# Fitting an antibody to a charged helix end on ribosomal protein uL29

How can an antibody grip a greasy side chain that is surrounded by charges of both signs? That is the problem posed by this site on the large ribosomal subunit protein uL29 from Chloroflexota. Covering the hydrophobic spot also crowds polar neighbors, which need partners to replace the water they lose. Nothing described here was made or assayed, so all structures and binding effects are computed predictions.

The target sequence is: MKVQEVRSLDDQQIEEEIQKSYRELMSLRFKAATNQVTDTNEPNNVRKTLARLYTVKREREILGETNG

The starting antibody Fv is: VH: QVQLVQSGAEVKKPGASVKVSCKASGYTSTSKKIHWVRQAPGQGLEWMGTINTNDGSTNYAQKFQGRVSMTRDTSTSTVYMELSSLRYEDTAVYYCARFDSKLKEKNGKREYEFSSYWGQGTLVTVSS VL: QSVLTQPASVSGSPGQSITISCTGTSSANVSGDFVSWYQQHPGKAPKLMIYEVSKRASGVSSRFSGSKSGNTASLTISGLQAEDEADYYCFSLDLTIGVVFGGGTKLTVL

Modelled complex:
Amino acid sequence: MKVQEVRSLDDQQIEEEIQKSYRELMSLRFKAATNQVTDTNEPNNVRKTLARLYTVKREREILGETNG
Amino acid sequence: QVQLVQSGAEVKKPGASVKVSCKASGYTSTSKKIHWVRQAPGQGLEWMGTINTNDGSTNYAQKFQGRVSMTRDTSTSTVYMELSSLRYEDTAVYYCARFDSKLKEKNGKREYEFSSYWGQGTLVTVSS
Amino acid sequence: QSVLTQPASVSGSPGQSITISCTGTSSANVSGDFVSWYQQHPGKAPKLMIYEVSKRASGVSSRFSGSKSGNTASLTISGLQAEDEADYYCFSLDLTIGVVFGGGTKLTVL
């Protein structure tokens, strides 16, 4: 998920996507531990999405924006 | 719709304190923070810190730690910034500011529109 | 010192285009995707012109545009007009410090 997409999410949606991304990382770790074939870039893409989600979350916390 | 109205200009002696007020009209409990920014004559904008208007928590810029105190009065929708141990270099215009983002639909797509609202500024002059 | 570096002044003639740069320091936790530009006329509060690098605030002329490349954001004003003479500040967030402003750029229209 690119940063522009993350910035379109409200605060609840950001939290939901953070939890979804954590579940996805746990699933990918399980697949790696059991020798299942995975996309070599998939874990890195999920980590990038998670970093973007936390960055936007921090920005909104610092500014104290009102989401209408 | 949102307006921030600040208290009037003040003249203080070195070593004194000043307390500047910022009253929001159109303010609701959805706005989380008021920011304070100052500007010395002929100088740039300098962020001082924030107060969360819902719970009163504060975050101060390192430069002002120990000299700045921010408080709020929820019944009047007013925040206060107090700067103590004033020096000549504290002569500045002091602004309060609020930032909003609001979901808008544009060309069939949803995106957040960012806005900022600033008070008119309060000149604080420190002189002997 | 500001963690965002701007030139002290720029100038241009009516009808020309000018660009104002804003470069973050390498040691800062500055959000490169959250850059805003404020215009300030003498005696007035700052006015938001550009947010999120390149989005124009409501009511801002299309003559104002923003971009970034690497660690440098840019504000471009095309079709320069006398009323564009003002101070311009870049604005971002340092994720550990809080709000950060550039040092400001005085634009003179000659």
């Amino acid at each position: 998920m690119k940063v522009q997409e993350v910035r379109s999410l409200d605060d609840q949606q950001i939290e939901e996507e953070i939890q979804k991304s954590y579940r996805e990382l746990m699933s990918l770790r399980f697949k790696a531990a059991t020798n299942q074939v995975t996309d070599t870039n998939e874990p890195n893409n999920v980590r990038k999405t998670l970093a973007r989600l936390y960055t936007v979350k921090r920005e909104r916390e610092i500014l104290g924006e009102t989401n209408g | 719709q949102v307006q921030l109205v600040q208290s009037g200009a003040e003249v203080k002696k070195p070593g004194a304190s000043v307390k500047v007020s910022c009253k929001a009209s159109g303010y609701t409990s959805t706005s989380k923070k008021i920011h304070w920014v100052r500007q010395a004559p002929g100088q740039g904008l300098e962020w001082m810190g924030t107060i969360n208007t819902n719970d009163g928590s504060t975050n101060y810029a390192q430069k002002f730690q120990g000299r700045v105190s921010m408080t709020r009065d929820t019944s009047t929708s007013t925040v206060y910034m107090e700067l103590s141990s004033l020096r000549y270099e504290d002569t500045a215009v002091y602004y309060c500011a609020r930032f909003d983002s609001k979901l808008k639909e544009k060309n069939g797509k949803r995106e957040y529109e960012f806005s900022s609202y600033w008070g008119q500024g309060t000149l604080v002059t420190v002189s002997s | 010192q500001s963690v965002l570096t701007q030139p002290a002044s720029v100038s241009g003639s009516p009808g020309q285009s000018i660009t104002i740069s804003c470069t973050g320091t390498s040691s800062a936790n500055v959000s490169g995707d959250f850059v805003s530009w404020y215009q300030q006329h003498p005696g007035k509060a700052p006015k938001l012109m550009i947010y999120e690098v390149s989005k124009r605030a409501s009511g801002v002329s299309s003559r104002f545009s923003g971009s970034k490349s690497g660690n440098t954001a840019s504000l471009t004003i095309s079709g320069l007009q006398a009323e564009d003479e003002a101070d311009y500040y870049c604005f971002s967030l340092d994720l550990t410090i809080g709000v950060v402003f550039g040092g400001g750029t005085k634009l003179t229209v000659l």

Each chain is numbered sequentially, without an antibody numbering scheme. Antibody residues carry VH or VL, and unprefixed residues belong to the target.

The greasy side chain is L63, at the end of a helix that also bears R58, E59 and E61. A tail runs on from G64 through N67, and R7 lies nearby on an N-terminal helix. Each candidate carries swaps chosen by a script and is compared with the template, the best design so far.

## The pocket around L63

VH R98I + VL F91Y is expected to be a much weaker binder than the starting template. No reliable pose emerges, so only the old contacts offer clues. VH R98 only grazes T66, while VL F91, in CDR-L3, lies against L63. An added hydroxyl may be costly beside that leucine, though losing the arginine could also disturb the base of CDR-H3.

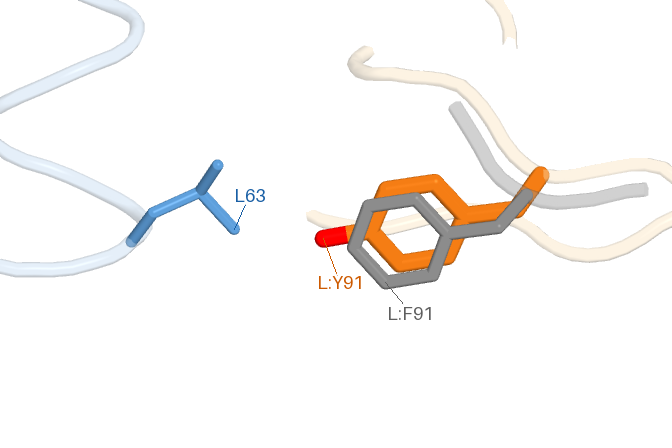
VL F91Y beside L63, with the old side chain gray, the new one orange and target residues blue. In every panel, a dashed line is a polar contact in that particular model; some don't hold up in repeat predictions, and the text doesn't count them.

With VH F99R + VL S31G, predicted binding is again far weaker, and the pose is uncertain. VH F99, in CDR-H3, covers L63, and VL S31, in CDR-L1, hydrogen-bonds to E59. The swaps put a charge into a nonpolar contact and delete a bonding hydroxyl, either of which could hurt.

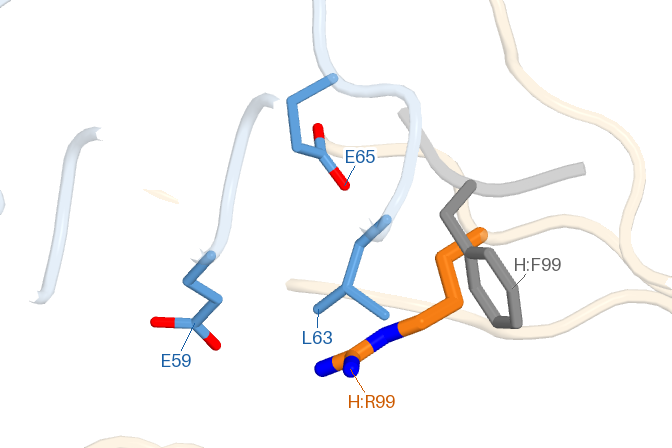
VH F99R with E59, L63 and E65.

VH R98N + VH D100A + VL F34Y should be a weaker binder, by prediction. In the template, VH D100 hydrogen-bonds to T66, and VL F34 spans R7, E59 and L63. Alanine cannot make that bond, and tyrosine adds polarity near the leucine, but without a dependable pose the blame cannot be divided.

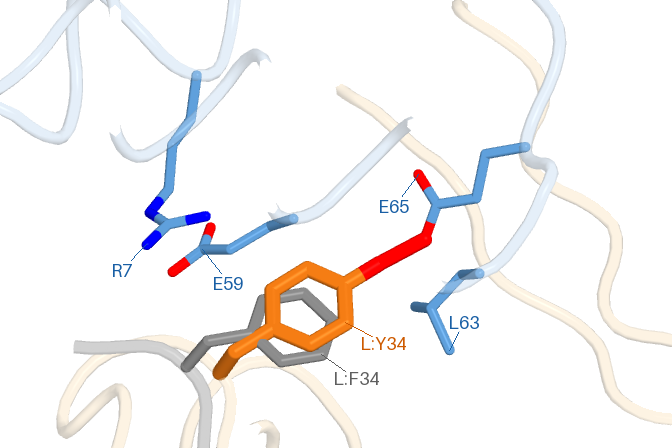
VL F34Y among R7, E59, L63 and E65.

## The backbone at the helix end

A much weaker binder is expected from VH K33R + VH H35Y + VL T96Y, which cannot be placed with confidence. VL T96 merely brushes R58, but the two CDR-H1 residues have precise jobs. VH K33 hydrogen-bonds to the backbone of E61, VH H35 bonds to that of L63, and both touch the leucine. Helix ends expose carbonyls that need donors, and larger side chains probably put those donors out of position.

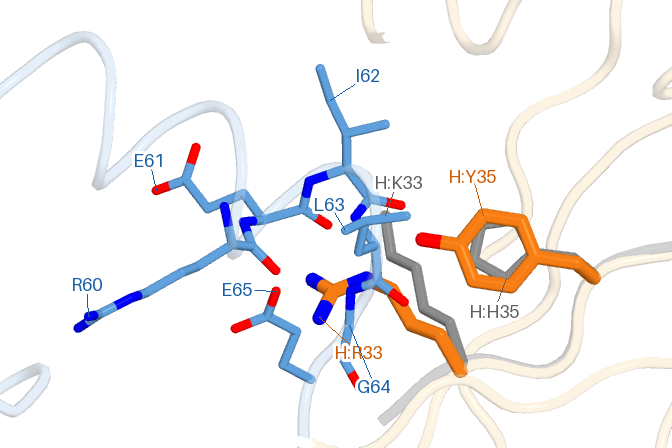
VH K33R + VH H35Y laid onto the template's pose, with target residues R60 through E65.

VH K33L + VL L95M is also expected to be a far weaker binder, with no trustworthy pose. Leucine keeps hydrocarbon bulk but lacks the amine that reaches the E61 backbone. That seems the likelier cause, since VL L95 bonds to R58 through its main chain, which methionine retains.

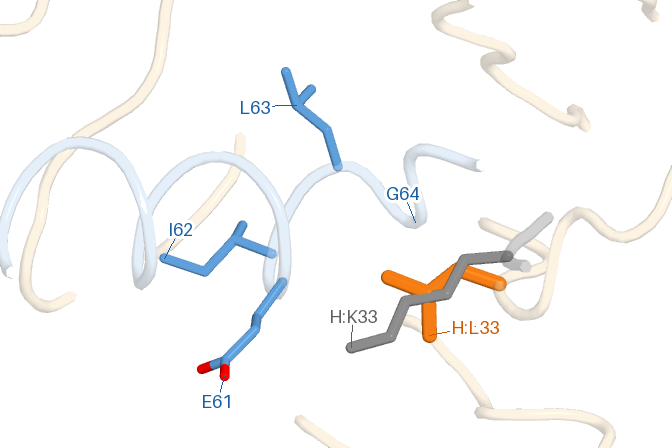
VH K33L beside E61, I62, L63 and G64.

## The tail and the loops that flank it

VH K32R + VH S101G is expected to be a stronger binder and becomes the template. VH K32 rested against G64, whereas the arginine hydrogen-bonds to T66. Glycine gives up the serine's bonds to E65 and T66 and only skims the tail, while VH Y112 gains a hydrogen bond to E65. The tail may settle better with more room, although the two swaps share the credit.

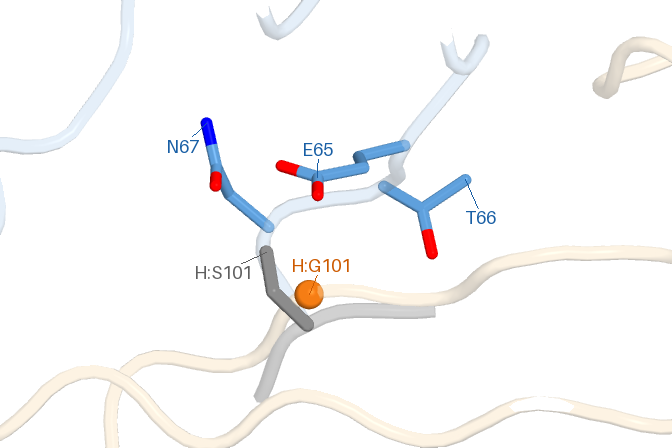
VH S101G next to E65, T66 and N67.

For VH R32T + VH G101D, the prediction is a much weaker binder whose pose is unresolved. Threonine is probably too short to reproduce the arginine's bond to T66. Aspartate brings a negative charge close to E65, where repulsion is plausible.

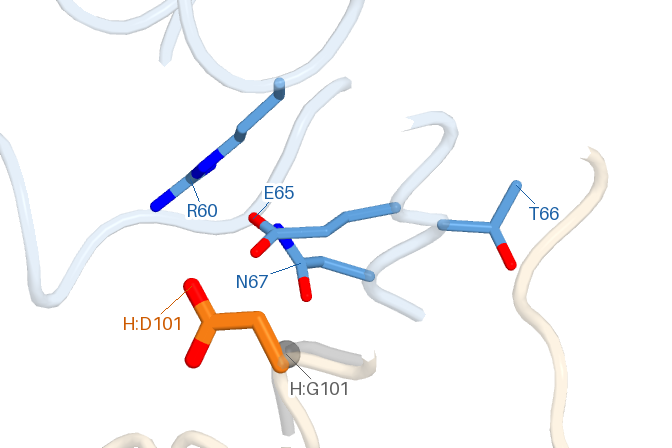
VH G101D with R60, E65, T66 and N67.

VH D100N + VH Y112T + VL L95M comes out as a weaker predicted binder. VH N100 loses the aspartate's faint touch on the tail, and VH T112 bonds to the R7 backbone instead of E65. VL M95 touches E59 as well as R58, and VL N29 takes over the E59 hydrogen bond from VL S31. The loosened hold on the tail may outweigh these new contacts.

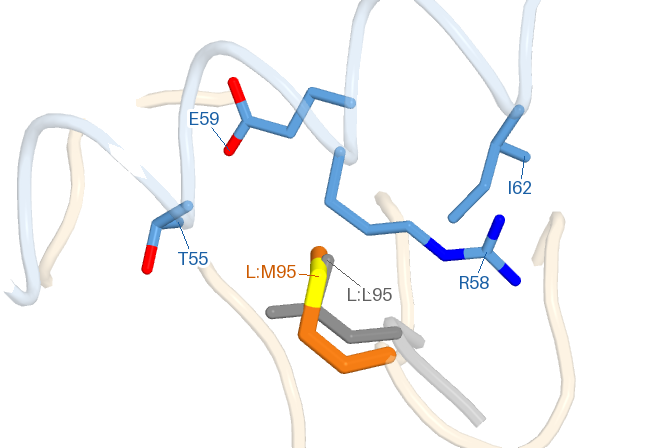
VL L95M near T55, R58, E59 and I62.

VH R32K + VH G101A + VH F114W is expected to bind about as well as the template, which stays in place. VH K32 trades the T66 bond for a salt bridge to E65, and VH Y112 loses its bond to that glutamate. VH A101 touches T66, while VH W114 keeps L63 and shifts from E65 to T66. The tail seems to accept more than one arrangement, perhaps because E65 still has a partner.

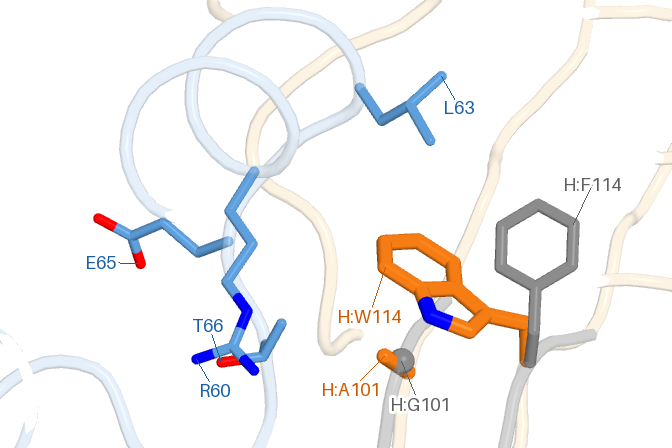
VH F114W + VH G101A with R60, L63, E65 and T66.

Expected binding falls sharply with VH F99L + VH Y112F + VL G98T, and no clear pose remains. The swaps take an aromatic ring off L63, remove the hydroxyl that bonds to E65, and add bulk where VL G98 grazes I62. Any of these could contribute.

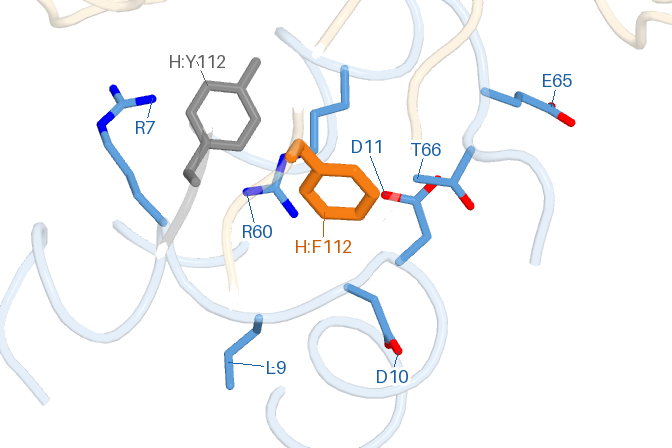
VH Y112F with surrounding target residues including R7, D10, R60 and E65.

## Between the N-terminal helix and the tail

VH L103I + VL S31D gives a stronger binder in the prediction and is carried forward as the template. VH L103 touched S8 and D10, while the isoleucine sits against S8 and L9. VL D31 exchanges the serine's E59 bond for contact with V3 and a salt bridge to R52, and VL D33 gains a salt bridge to R7. Better charge pairing is a reasonable explanation, though the isoleucine may help too.

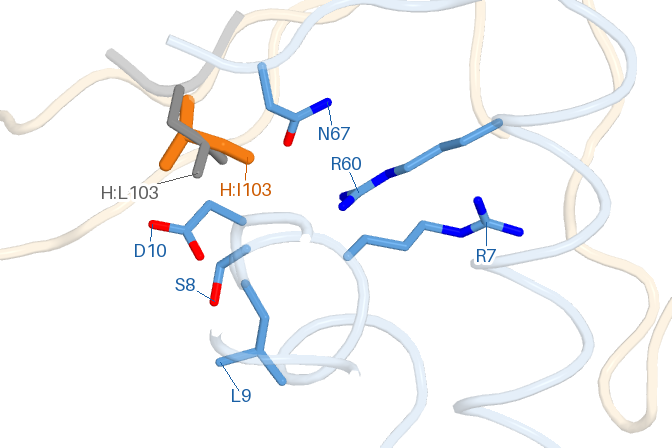
VH L103I beside R7, S8, L9 and D10.

VH S57G + VH Y112F is expected to be a much weaker binder. VH position 57, in CDR-H2, makes no lasting contact either way. VH F112 keeps R7 but lets go of E65, and the backbone bond between VH R32 and G64 disappears. The missing hydroxyl is the visible suspect, although glycine could also loosen its loop.

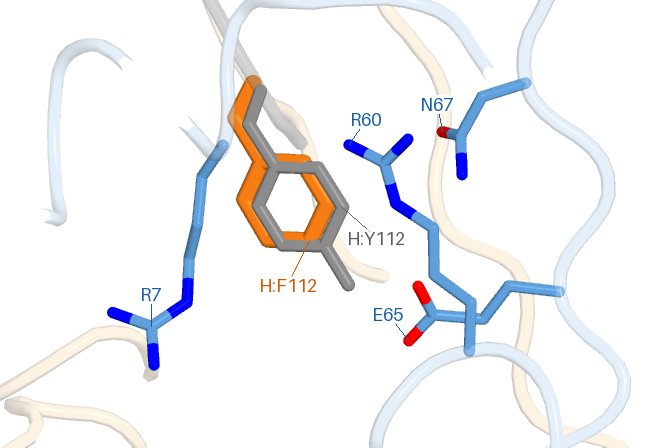
VH Y112F with R7, R60, E65 and N67.

VH K104V + VH Y112F likewise yields a weaker predicted binder, by a smaller margin. VH position 104 has no stable contact before or after, and VH F112 again keeps only R7. VL L95 picks up T55, evidently without making up the loss. This recurring pattern suggests that E65 needs a polar partner, though the tyrosine swap is never seen alone.

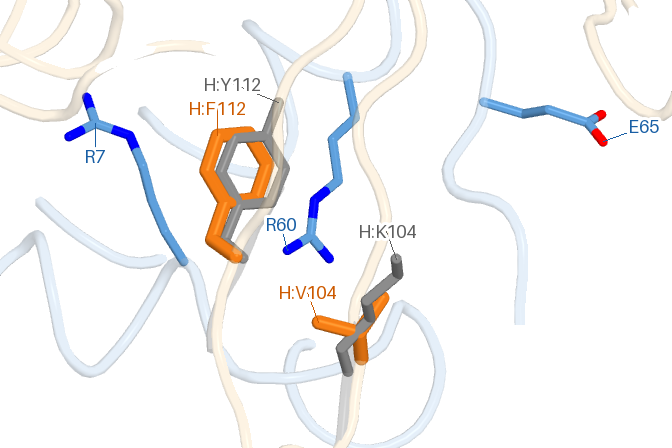
VH Y112F + VH K104V with R7, R60 and E65.

VH S31H + VH F99M + VL N29L is predicted to bind far more weakly. VH H31 loses the serine's bond to the G64 backbone, VH M99 hardly reaches L63, and VL L29 leaves T55. VH K33 also slips off L63, and the bonds from VH R32 to G64 and VH Y112 to E65 go. New backbone bonds form from VH G101 to E65 and VH I103 to N67, but they apparently cannot replace a snug hold on the helix end.

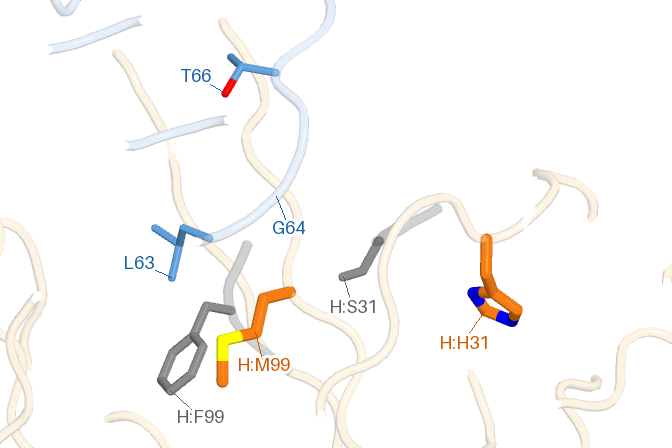
VH F99M + VH S31H with L63, G64 and T66.

## The charged rim and its neighboring loops

The expectation for VL D31G + VL L93E + VL L95N is a much weaker binder, without a credible pose. Glycine removes the salt bridge to R52. In CDR-L3, VL L93 lies against E59 and L63, so glutamate there would face both a like charge and a hydrophobic surface. Asparagine also offers R58 less hydrocarbon to lean on than VL L95 does.

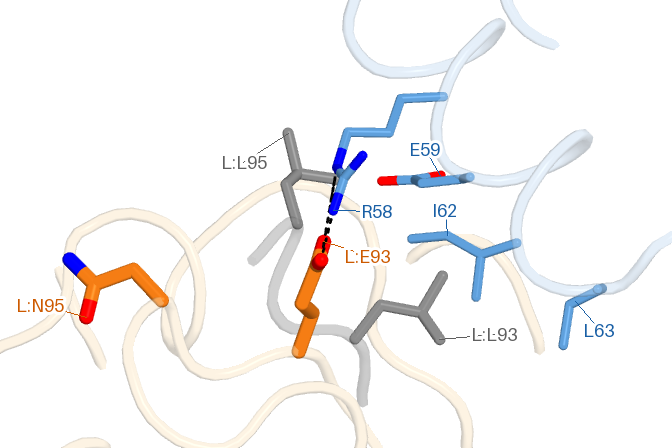
VL L93E + VL L95N along R58, E59, I62 and L63.

VH F114Y + VL D31Q is expected to be a weaker binder. VH Y114 gains a hydrogen bond to E65 but loses the phenylalanine's contact with L63. VL Q31 holds neither V3 nor R52, and the salt bridge from VL D33 to R7 is lost. One added hydrogen bond seems a poor return for nonpolar cover and charge pairing.

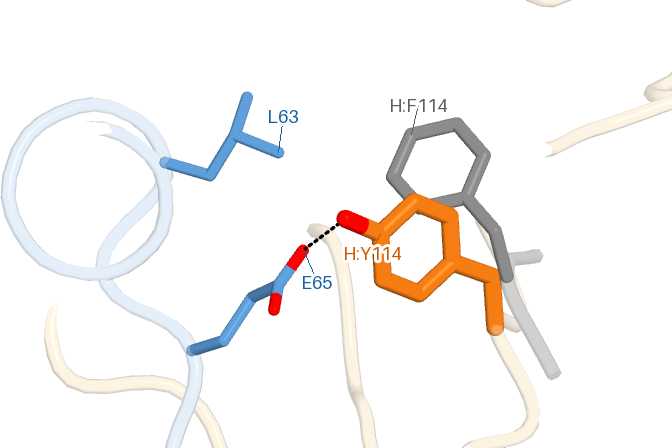
VH F114Y beside L63 and E65.

With VH K102Q + VH S115N + VL G32M, the expected result is a stronger binder, which takes over as the template. The swapped residues' own contacts do not explain it: VH position 102 shifts from brushing T66 to brushing N67, and the other two stay off the target. Elsewhere, the VH G101 backbone bonds to E65, VH I103 reaches N67, and VH F114 leaves E65. VL D31 gives up V3 and R52 for a salt bridge to R7. The swaps may act indirectly by reshaping the loops.

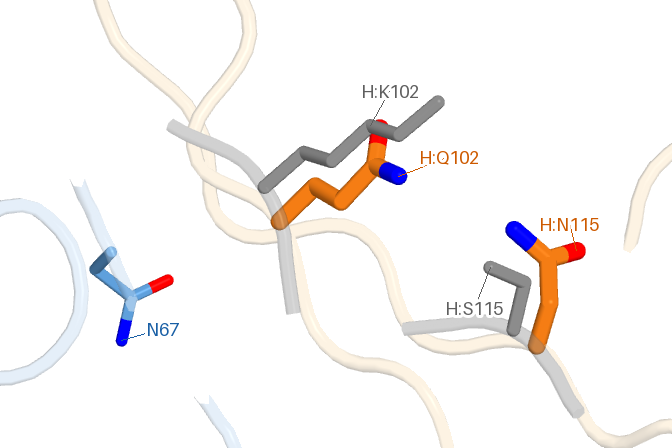
VH K102Q + VH S115N with N67.

VH K33S + VL F34D makes for a far weaker binder in the model. VH S33 loses the lysine's bond to the E61 backbone and scarcely meets L63 or G64. VL D34 forms a salt bridge to R7, but it gives up L63 and sits near the like charge of E59, while VL D33 loses its backbone bond to R7. The new ion pair probably costs too much of the pocket.

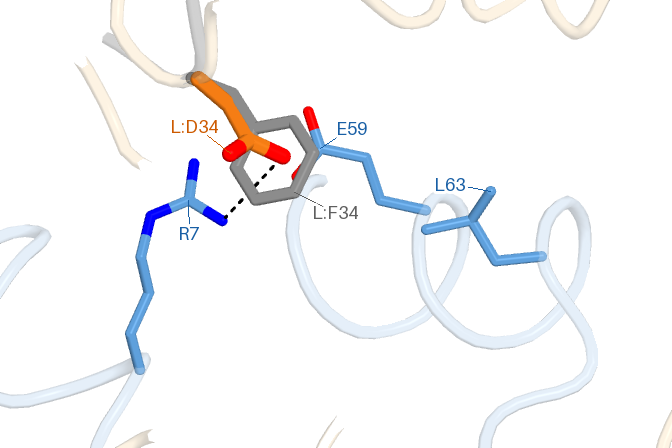
VL F34D among R7, E59 and L63.

## The assembled interface

The best design carries VH K32R + VH S101G + VH K102Q + VH L103I + VH S115N + VL S31D + VL G32M. It is expected to be a much stronger binder than the starting antibody, though its modelled interface is only moderately certain.

Its sequence is: VH: QVQLVQSGAEVKKPGASVKVSCKASGYTSTSRKIHWVRQAPGQGLEWMGTINTNDGSTNYAQKFQGRVSMTRDTSTSTVYMELSSLRYEDTAVYYCARFDGQIKEKNGKREYEFNSYWGQGTLVTVSS VL: QSVLTQPASVSGSPGQSITISCTGTSSANVDMDFVSWYQQHPGKAPKLMIYEVSKRASGVSSRFSGSKSGNTASLTISGLQAEDEADYYCFSLDLTIGVVFGGGTKLTVL

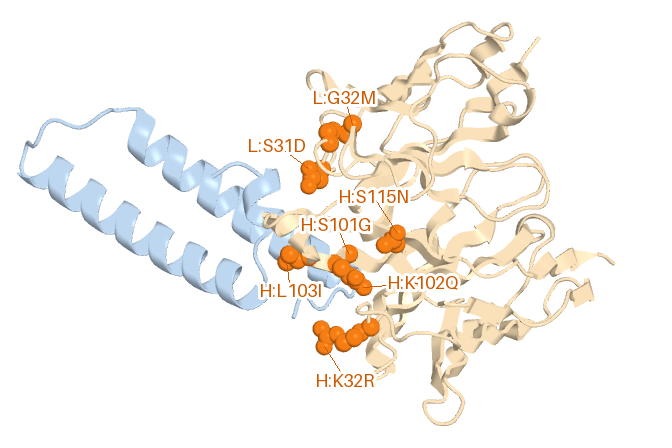
The whole complex, with the target pale blue, the antibody pale orange and side chains that differ from the start as orange spheres.

## What this target wants

Because the swaps came in groups, the preferences at single positions are inferences. The predictions favor keeping L63 enclosed by aromatic rings at VH F99, VH F114 and VL F34, with a leucine at VL L93. They also favor the original donors, VH K33 and VH H35, on the exposed backbone of the helix end.

Along the tail, the favored arrangement has a long basic side chain at VH position 32, a very small one at VH position 101, and a polar partner for E65, supplied by VH Y112. VH I103 spans the S8 to D10 segment and N67. On the rim, VL D31 and VL E52 pair with R7, while VL L95 lies along T55 and R58.

The predictions argue against adding charges or hydroxyls to the L63 pocket, replacing its backbone donors, or putting an acid at VH position 101. An acid near E59 appears tolerable on the rim, as at VL D31, but not when it replaces a side chain that covers L63.